Biochemist: The target is centromere protein V from Thoracicalcarea: MRLRIVLRLDAEGKRKHKGGCDCGQVRYEVIAPTQVTAIECSCESCSKRQARYFPVPADQFRLVQGHGHLSTFGAGTARHSFCSTCGVQSFFIPAGGDNDVVGVMPHCLDPGTMKKVKTERRDASKSPPPSRAR

The starting antibody Fv, numbered sequentially along each chain, is: VH: EVKLHQSGAELVNPGASVKISCKAPGYIPTSSNFEWVKQRPGHGLEWIGEIFTRYGKKNYNEKFKDKATFTADTSSNTAYMQLSSLTSDDSAVYYCAKYDYDYWGQGTTVTVSS VL: DIELTQSPSSMYASLGERVTITCKASQDINEFINWFQQKPGKSPKTLIYHADLLDDGVPSRFSGSGSGQDYSLIISSLEFEDMGIYYCLQNYDVPYTFGGGTKLELK

Modelled complex:
């Protein structure tokens, strides 16, 4: 059973989740709880992407496939990545961080490991906090 | 133990073609790729290529570009590799793999009579 | 194409011994490397992916390390069932390529 390593991480309330884009070229792993709070910002840019994500520390995220199949762009301090074949943004680097945080899209995780996603809506008129890793 | 299921061994004449199938169980995500690997006795492992079944994206090793052709049936989670214009150099065990190499097929032995 | 130079091509080791197998890439592959074990007559089995991540169900005596062009597979204390052939594979860029293999035999 492959779950023994993940079960040891359960002592900290975390386990391994796998995810990626729709076509399968971009694949990653993230160490995170089985219940997370996702952030949904109402600003125009986030609305156009339907961005709903939860932050993780960068050392709990590993891109395991698809390095050469990502397209990226940035504006300000945010860096957006998407699969160059299917267009799916399955993760990104949120604005206001120092690149030690990765935003993970919970709808891009493979089924079976994430148990609950609670959504926290953020009003764009209030400006988001500088860091979303917490 | 559940693995990918490959079609049976093939004994064929030079110049013929064969088509190897590789079926994944339904619990393996269809959004993952199928990988194809060749192993000749004494030659180790060679990557032939891969197919990403949802969008039909294929990546071939240039060495096999004129030898191998990938197709897939997403509804049955099955990939196919056709090998054409067979020679004795094509005699090998052919493996498929899926889901970041977590699952391997049992191998399909192709023997080209000379 | 990215070449992987795997060393040694074969080796003998005693039970309990620490074993190290190396794989050198012809360019920086940014830790996109996997390690496999193959026993006679069997399919390959994944041990390590992305340089140092242990696949599920693989004994903790196996580990991976490295960065840039230089990578290693380590067996901290050799057991009898560890005999077989080991391969590295880079999945940084297509075509993906395997190392030449290392045959590990009991001394």
């Amino acid at each position: 059973m492959r779950l023994r390593i993940v079960l040891r991480l359960d002592a900290e309330g975390k386990r391994k989740h796998k995810g990626g884009c729709d076509c399968g070229q971009v694949r990653y792993e993230v160490i995170a709880p089985t219940q997370v709070t996702a952030i949904e910002c109402s600003c125009e840019s986030c609305s156009k992407r339907q961005a709903r994500y939860f932050p993780v520390p960068a050392d709990q995220f590993r891109l395991v496939q698809g390095h050469g199949h990502l397209s990226t762009f940035g504006a300000g301090t945010a860096r957006h990545s998407f699969c160059s074949t299917c267009g799916v943004q399955s993760f990104f680097i949120p604005a206001g961080g120092d690149n030690d945080v990765v935003g993970v899209m919970p709808h891009c995780l493979d089924p079976g490991t994430m148990k609950k996603v609670k959504t926290e809506r953020r009003d764009a008129s209030k400006s988001p906090p500088p860091s979303r890793a917490r | 133990e559940v693995k990918l299921h490959q079609s049976g061994a093939e004994l064929v004449n030079p110049g013929a073609s064969v088509k190897i199938s590789c079926k994944a169980p339904g619990y393996i995500p269809t959004s993952s790729n199928f990988e194809w690997v060749k192993q000749r006795p004494g030659h180790g492992l060679e990557w032939i290529g891969e197919i990403f079944t949802r969008y039909g994206k294929k990546n071939y090793n240039e060495k096999f570009k004129d030898k191998a052709t990938f197709t897939a049936d997403t509804s049955s989670n099955t990939a196919y590799m056709q090998l054409s214009s067979l020679t004795s150099d094509d005699s090998a065990v052919y493996y498929c793999a899926k889901y970041d190499y977590d699952y391997w097929g049992q191998g399909t032995t192709v023997t080209v009579s000379s | 194409d990215i070449e992987l130079t795997q060393s040694p091509s074969s080796m003998y080791a005693s039970l309990g011994e620490r074993v190290t197998i190396t794989c050198k890439a012809s360019q920086d592959i940014n830790e996109f490397i996997n390690w496999f074990q193959q026993k006679p007559g069997k399919s390959p089995k994944t041990l390590i992916y992305h340089a140092d991540l242990l696949d599920d169900g693989v004994p903790s005596r196996f580990s991976g390390s490295g960065s840039g062009q230089d990578y290693s597979l380590i067996i901290s204390s050799l057991e009898f069932e560890d005999m077989g052939i080991y391969y590295c594979l880079q999945n940084y860029d297509v075509p993906y390529t395997f190392g030449g293999g290392t045959k590990l035999e009991l001394k």

Structural biologist: All structures and outcomes here are computed predictions, with no experimental check.

Biochemist: What does VH Y55R+D100A with VL L53K do?

Structural biologist: It is predicted to be very harmful, leaving no reliable pose. In the starting design, VH Tyr55 in CDR-H2 hydrogen-bonds to target Asp22 and lies against Cys23 and Cys86, while VL Leu53 touches target Arg62. Arginine may replace the ring poorly, and lysine could repel Arg62. VH Asp100 had little contact to lose.

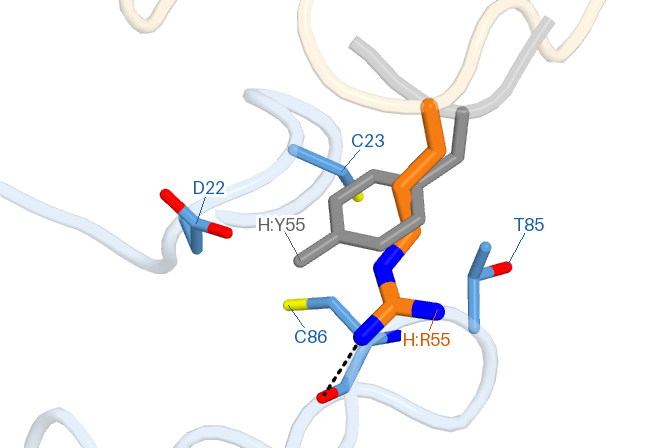
VH Y55R near target Asp22, Cys23 and Cys86, with the old side chain gray, the new one orange and the target blue. Dashes in these pictures mark polar contacts in a single prediction; some don't hold up in repeat predictions, and the text doesn't count them.

Biochemist: And VH S31N+R54Y+Y55E?

Structural biologist: This mutant is predicted to be very harmful too, and its placement is uncertain. VH Ser31 bonded to target Gly24 through backbone atoms. The other mutations remove the VH Arg54 salt bridge to target Asp22 and put an acid at neighbouring VH 55, plausibly turning attraction into repulsion.

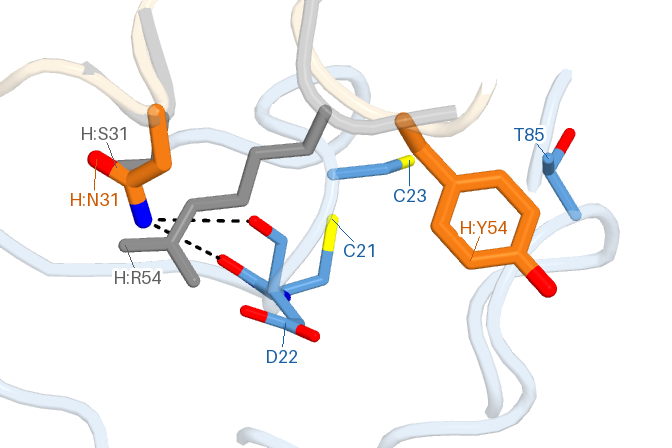
VH S31N+R54Y near target Asp22 and Cys23.

Biochemist: How about VH Y99E with VL D56E+Y92S?

Structural biologist: The combination is predicted to be severely harmful, with no dependable pose. VH Tyr99 met target Lys18 and Asp110, VL Tyr92 met target His67, and VL Asp56 paired with target Lys16. The acid swap is conservative, so I suspect the lost rings.

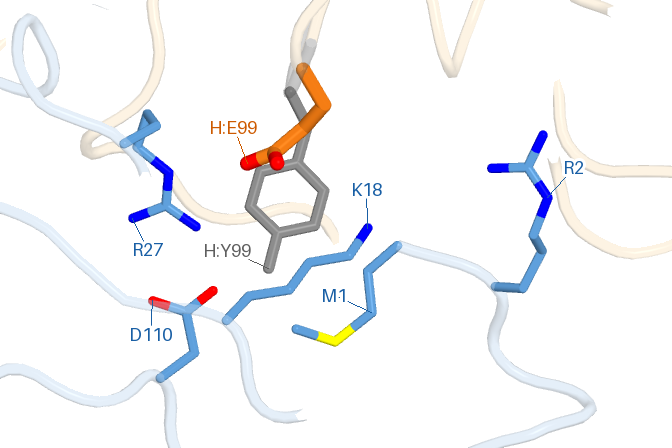
VH Y99E near target Lys18, Arg27 and Asp110.

Biochemist: What comes of VH S31D+N33R with VL F32K?

Structural biologist: They are predicted to be very harmful, and no clear pose emerges. VL Phe32 in CDR-L1 covered target Leu63, Val64, Gln65 and His67, a partly nonpolar surface that may not suit lysine. New charges also arrive in CDR-H1, near target Gly24 and Gln65.

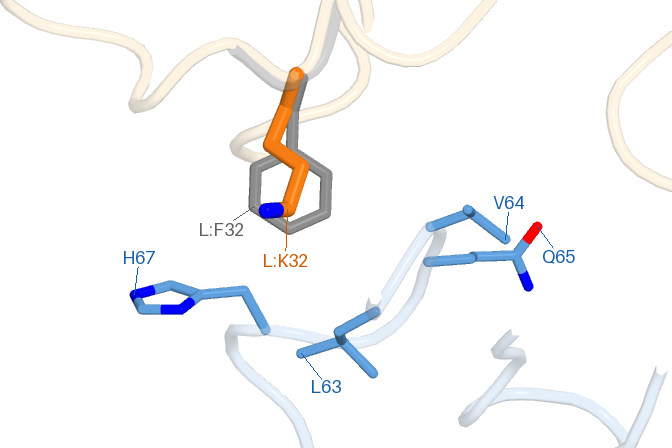
VL F32K overlaid on the earlier pose, beside target Leu63, Val64, Gln65 and His67.

Biochemist: Next is VH R54K with VL F32M.

Structural biologist: That pair is predicted to be helpful and becomes the baseline. VH Lys54 keeps the salt bridge to target Asp22, and VL Met32, flexible and uncharged, still covers target Val64, Gln65 and His67. VH Asn59 gains hydrogen bonds to target Gln25 and His69, perhaps outweighing the salt bridges lost at target Lys16 and Lys18. Neither mutation can take the credit alone.

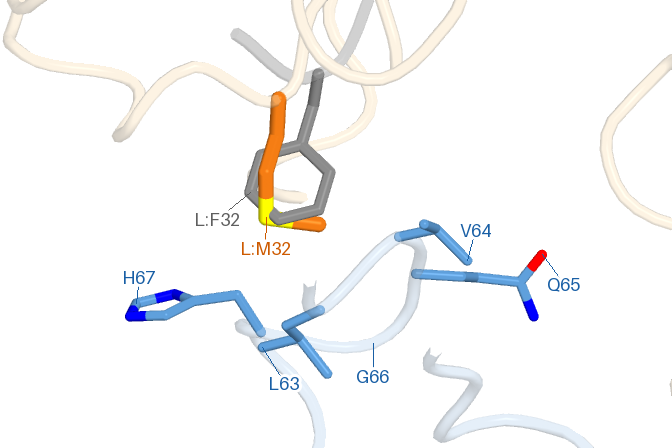
VL F32M beside target Val64, Gln65 and His67.

Biochemist: What about VH F52L with VL M32F?

Structural biologist: Together they are predicted to be very harmful. VH Leu52 touches target Cys23 and Gln25, where phenylalanine covered Gly24 and Gln25. The restored VL Phe32 reaches target Leu63 but misses Gln65, and VH Asn59 loses target His69. New hydrogen bonds elsewhere apparently do not compensate.

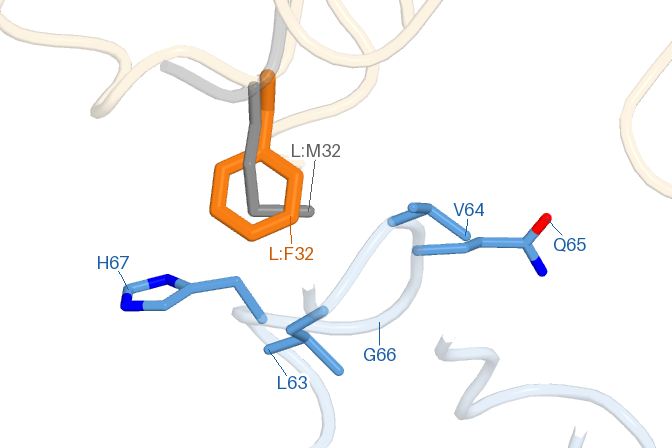
VL M32F beside target Leu63, Val64, Gln65 and His67.

Biochemist: And VH F52H with VL Y49K+Y92G?

Structural biologist: This is predicted to be severely harmful, and the pose becomes unreliable. VH 52 turns more polar, framework VL Tyr49 gives up a ring that bonded to target Lys16 and Glu29, and glycine removes the VL side chain against target His67. Any of these could matter.

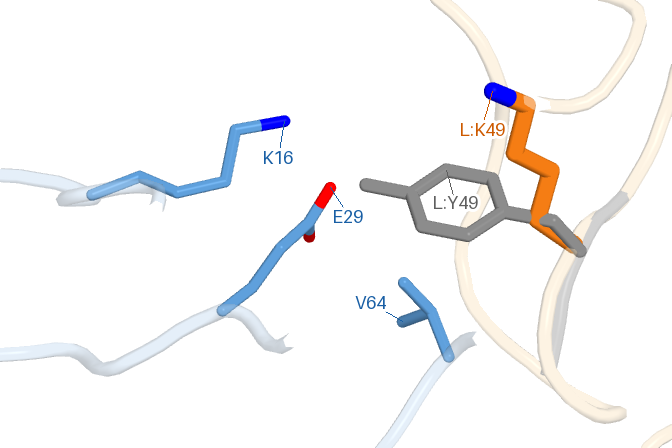
VL Y49K overlaid on the earlier pose, near target Lys16, Glu29 and Val64.

Biochemist: How does VL L53I+Y96F fare?

Structural biologist: It is predicted to be very harmful. VL Ile53 touches target Arg62 as leucine did. VL Tyr96 only grazed target Gln65 and His69, and phenylalanine makes no lasting contact. The hydroxyl may matter, but these contacts do not explain so large a drop.

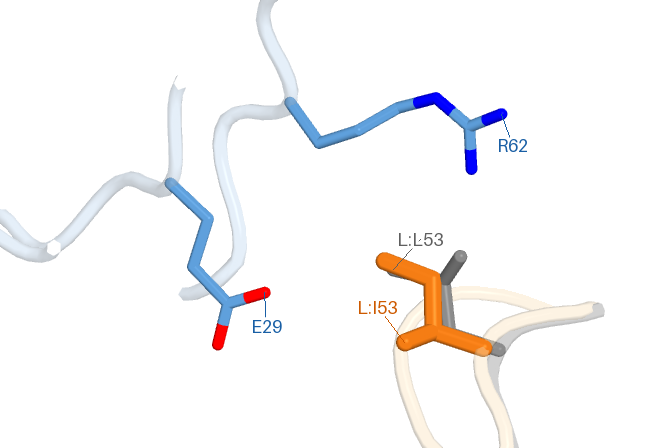
VL L53I near target Glu29 and Arg62.

Biochemist: Then VH K57R+Y99Q with VL D52F?

Structural biologist: Those mutations are predicted to be very harmful. VH Arg57 keeps lysine's contact with target Thr85, but VH Gln99 loses tyrosine's contact with target Lys18. VL Phe52 cannot replace aspartate's salt bridge to target Arg62, and VL His50 loses a hydrogen bond there too, suggesting that this arginine needs polar partners.

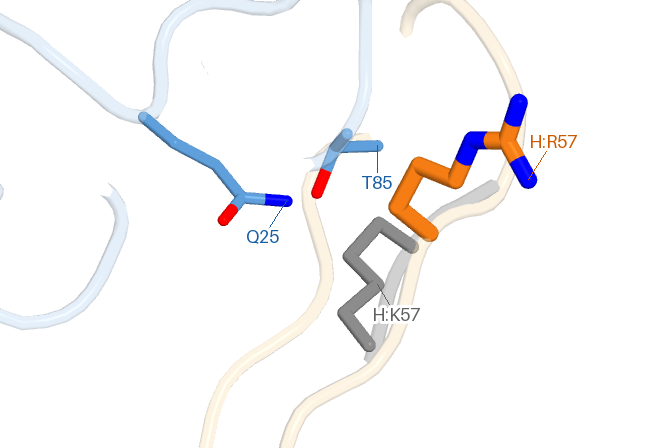
VH K57R near target Gln25 and Thr85.

Biochemist: What of VH N59L+D100W with VL D52Y?

Structural biologist: The mutant is predicted to be harmful. VH Trp100 replaces an acid near target Glu29 and adds contacts with Gly24, Arg27 and Gln65. However, VH Leu59 cannot hydrogen-bond to target Gln25 or His69, and VL Tyr52 trades the salt bridge with target Arg62 for packing and a hydrogen bond. The polar losses seem to dominate.

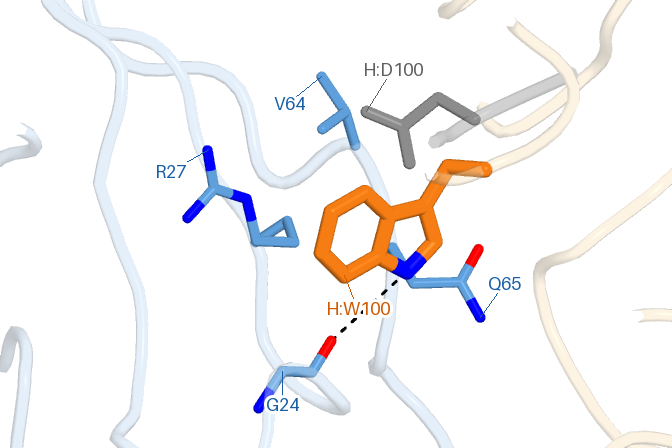
VH D100W near target Gly24, Arg27 and Gln65.

Biochemist: And VH F52L with VL Y49A?

Structural biologist: This is predicted to be harmless, but no improvement, so the baseline stays. VL Ala49 gives up tyrosine's contacts with target Lys16, Glu29 and Val64, and VH Leu52 again meets target Cys23 and Gln25. The pose shifts, and new bonds from VH Asn33 to target Gly24 and VH Glu50 to target Gln25 may compensate. Since leucine is tolerated here, VL M32F looks the likelier culprit in the earlier pair.

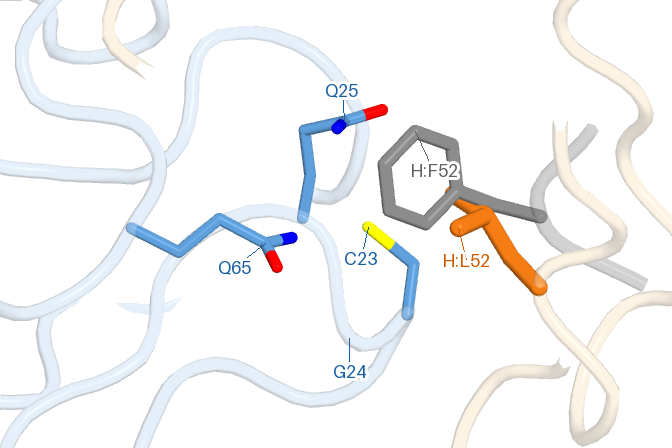
VH F52L beside target Cys23, Gly24 and Gln25.

Biochemist: What happens with VH P29L+S32N and VL V94D?

Structural biologist: They are predicted to be helpful, and all carry forward. The CDR-H1 positions make no sustained target contact before or after, and VL Asp94 only brushes target His69, as valine did. The contacts leave the gain unexplained; loop shape might contribute.

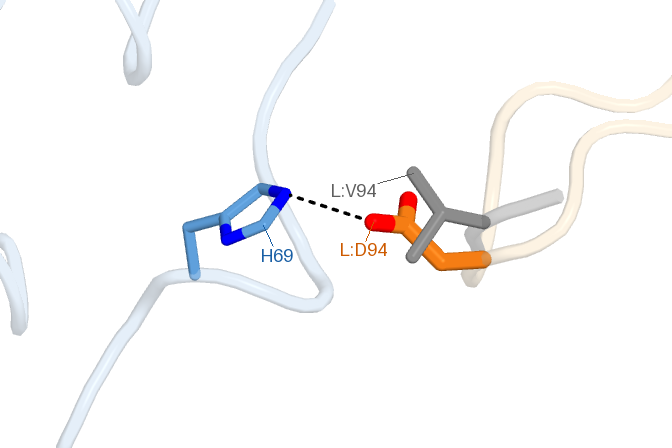
VL V94D near target His69.

Biochemist: How about VH N33D+F52L with VL D56G?

Structural biologist: That set is predicted to be very harmful, with no trustworthy pose. VL Asp56 no longer held the target, and VH Asn33 only skimmed target Gln65. That asparagine bonded to target Gly24 when VH Leu52 was tolerated, so aspartate may remove a support the leucine needs.

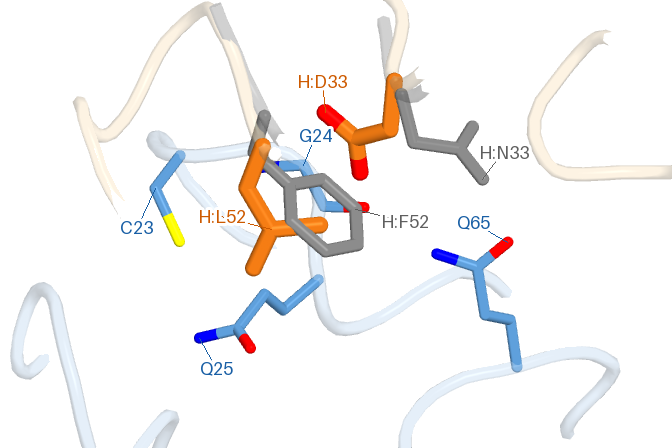
VH F52L+N33D overlaid on the earlier pose, near target Gly24, Gln25 and Gln65.

Biochemist: And VH K58T with VL I33L?

Structural biologist: These are predicted to be harmless, without any gain, and are not kept. Neither position engages the target before or after, and the added contacts from VH Phe52 to target Gln65 and VL Tyr92 to target His67 seem to count for little.

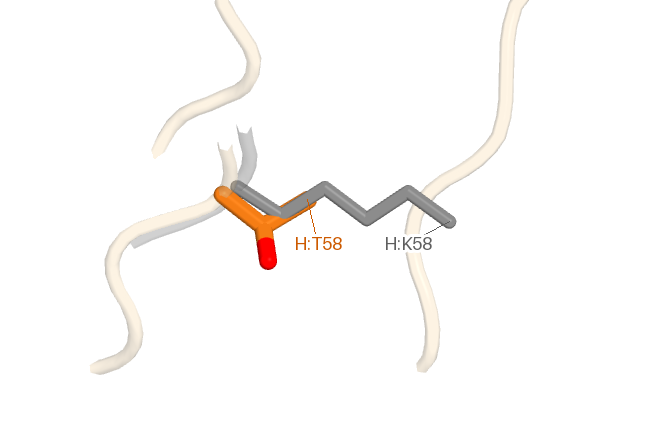
VH K58T, with no target residue close enough to show.

Biochemist: What does VH T53S+D100L+Y101R do?

Structural biologist: It is predicted to be helpful, giving a new baseline. In CDR-H3, VH Arg101 forms a salt bridge with target Glu29 where tyrosine made no lasting contact, although it also sits near positive target Lys18. VH Ser53 and Leu100 stay off the target, but removing the acid at 100 may suit the Glu29 neighbourhood. VH Tyr99 gains contacts with target Gly24 and Arg27. The mutations' separate shares are unknown.

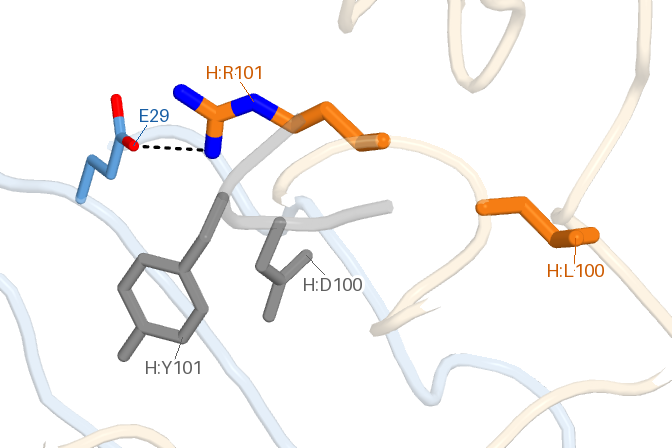
VH Y101R+D100L near target Glu29, with the old binder overlaid on the new pose.

Biochemist: Now VL H50Y+Y92T+D94S?

Structural biologist: This mutant is predicted to be harmful. VL Tyr50 packs against target Arg62 through Val64 but lacks histidine's hydrogen bonds to Arg62 and Leu63. VL Thr92 keeps a backbone bond to target Gly68 while losing His67, and VL Ser94 drops the bond that aspartate makes to target His69 in this baseline. The VL Asp52 salt bridge also goes, suggesting a general loosening along VL.

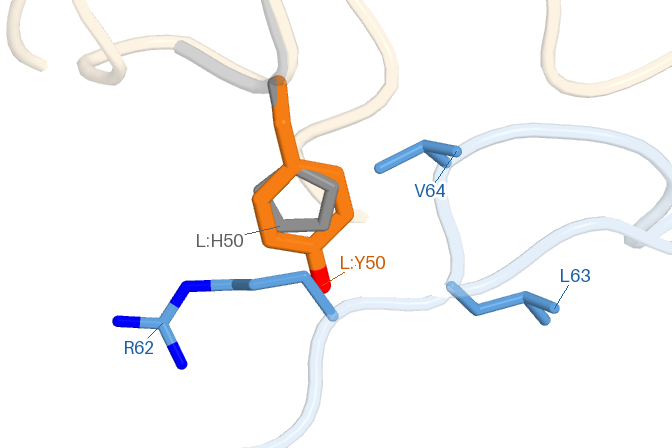
VL H50Y beside target Arg62, Leu63 and Val64.

Biochemist: And VH F52K+N59L with VL M32L?

Structural biologist: The result is predicted to be very harmful. VH Lys52 leaves target Gly24 and Gln25 for Cys23, while VH Leu59 forfeits the bonds to target Gln25 and His69. VL Leu32 retains most of methionine's contacts, so I suspect the VH mutations more.

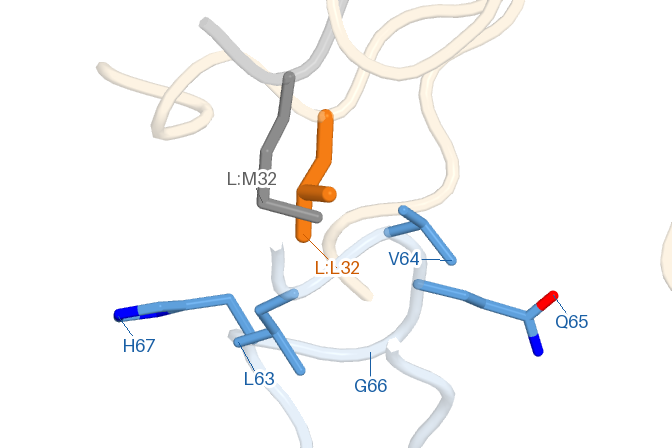
VL M32L beside target Val64, Gln65, Gly66 and His67.

Biochemist: Which design is best overall?

Structural biologist: The one with VH P29L+S32N+T53S+R54K+D100L+Y101R and VL F32M+V94D, predicted to be far better than the start, with a confidently modelled interface: VH: EVKLHQSGAELVNPGASVKISCKAPGYILTSNNFEWVKQRPGHGLEWIGEIFSKYGKKNYNEKFKDKATFTADTSSNTAYMQLSSLTSDDSAVYYCAKYLRDYWGQGTTVTVSS VL: DIELTQSPSSMYASLGERVTITCKASQDINEMINWFQQKPGKSPKTLIYHADLLDDGVPSRFSGSGSGQDYSLIISSLEFEDMGIYYCLQNYDDPYTFGGGTKLELK

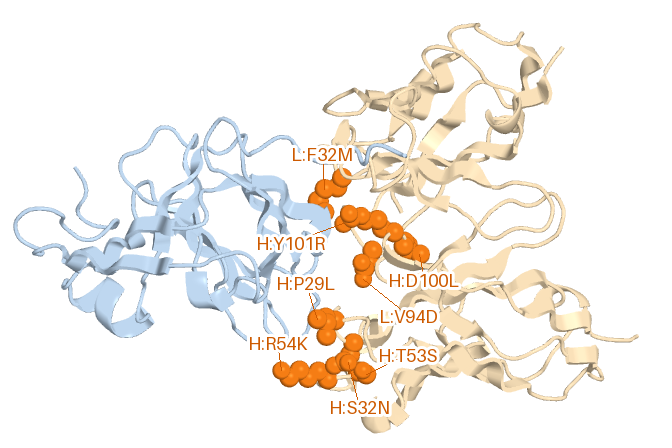
The final complex, with the target pale blue, the binder pale orange and the mutated side chains as orange spheres.

Biochemist: So what does this target want from a binder?

Structural biologist: The predictions favor complementary charges: a base at VH 54 for target Asp22, arginine at VH 101 for target Glu29, and aspartate at VL 52, beside hydrogen-bonding VL His50, for target Arg62. They favor tyrosines that both pack and bond, at VH 55 against the target's Asp22 loop, VH 99 by target Gly24 and Arg27, and VL 92 against target His67. Nonpolar VH Phe52 and VL Met32 cover the target around Gln25 and Val64, while polar VH Asn59 and VL Asp94 reach target His69. VL Tyr49 appears more replaceable.

They argue against an acid facing target Asp22, lysine at VH 52 or VL 32, leucine at VH 59, and trading the polar partners of target Arg62 for larger rings. Because the mutations come in groups, each single-position preference remains an inference.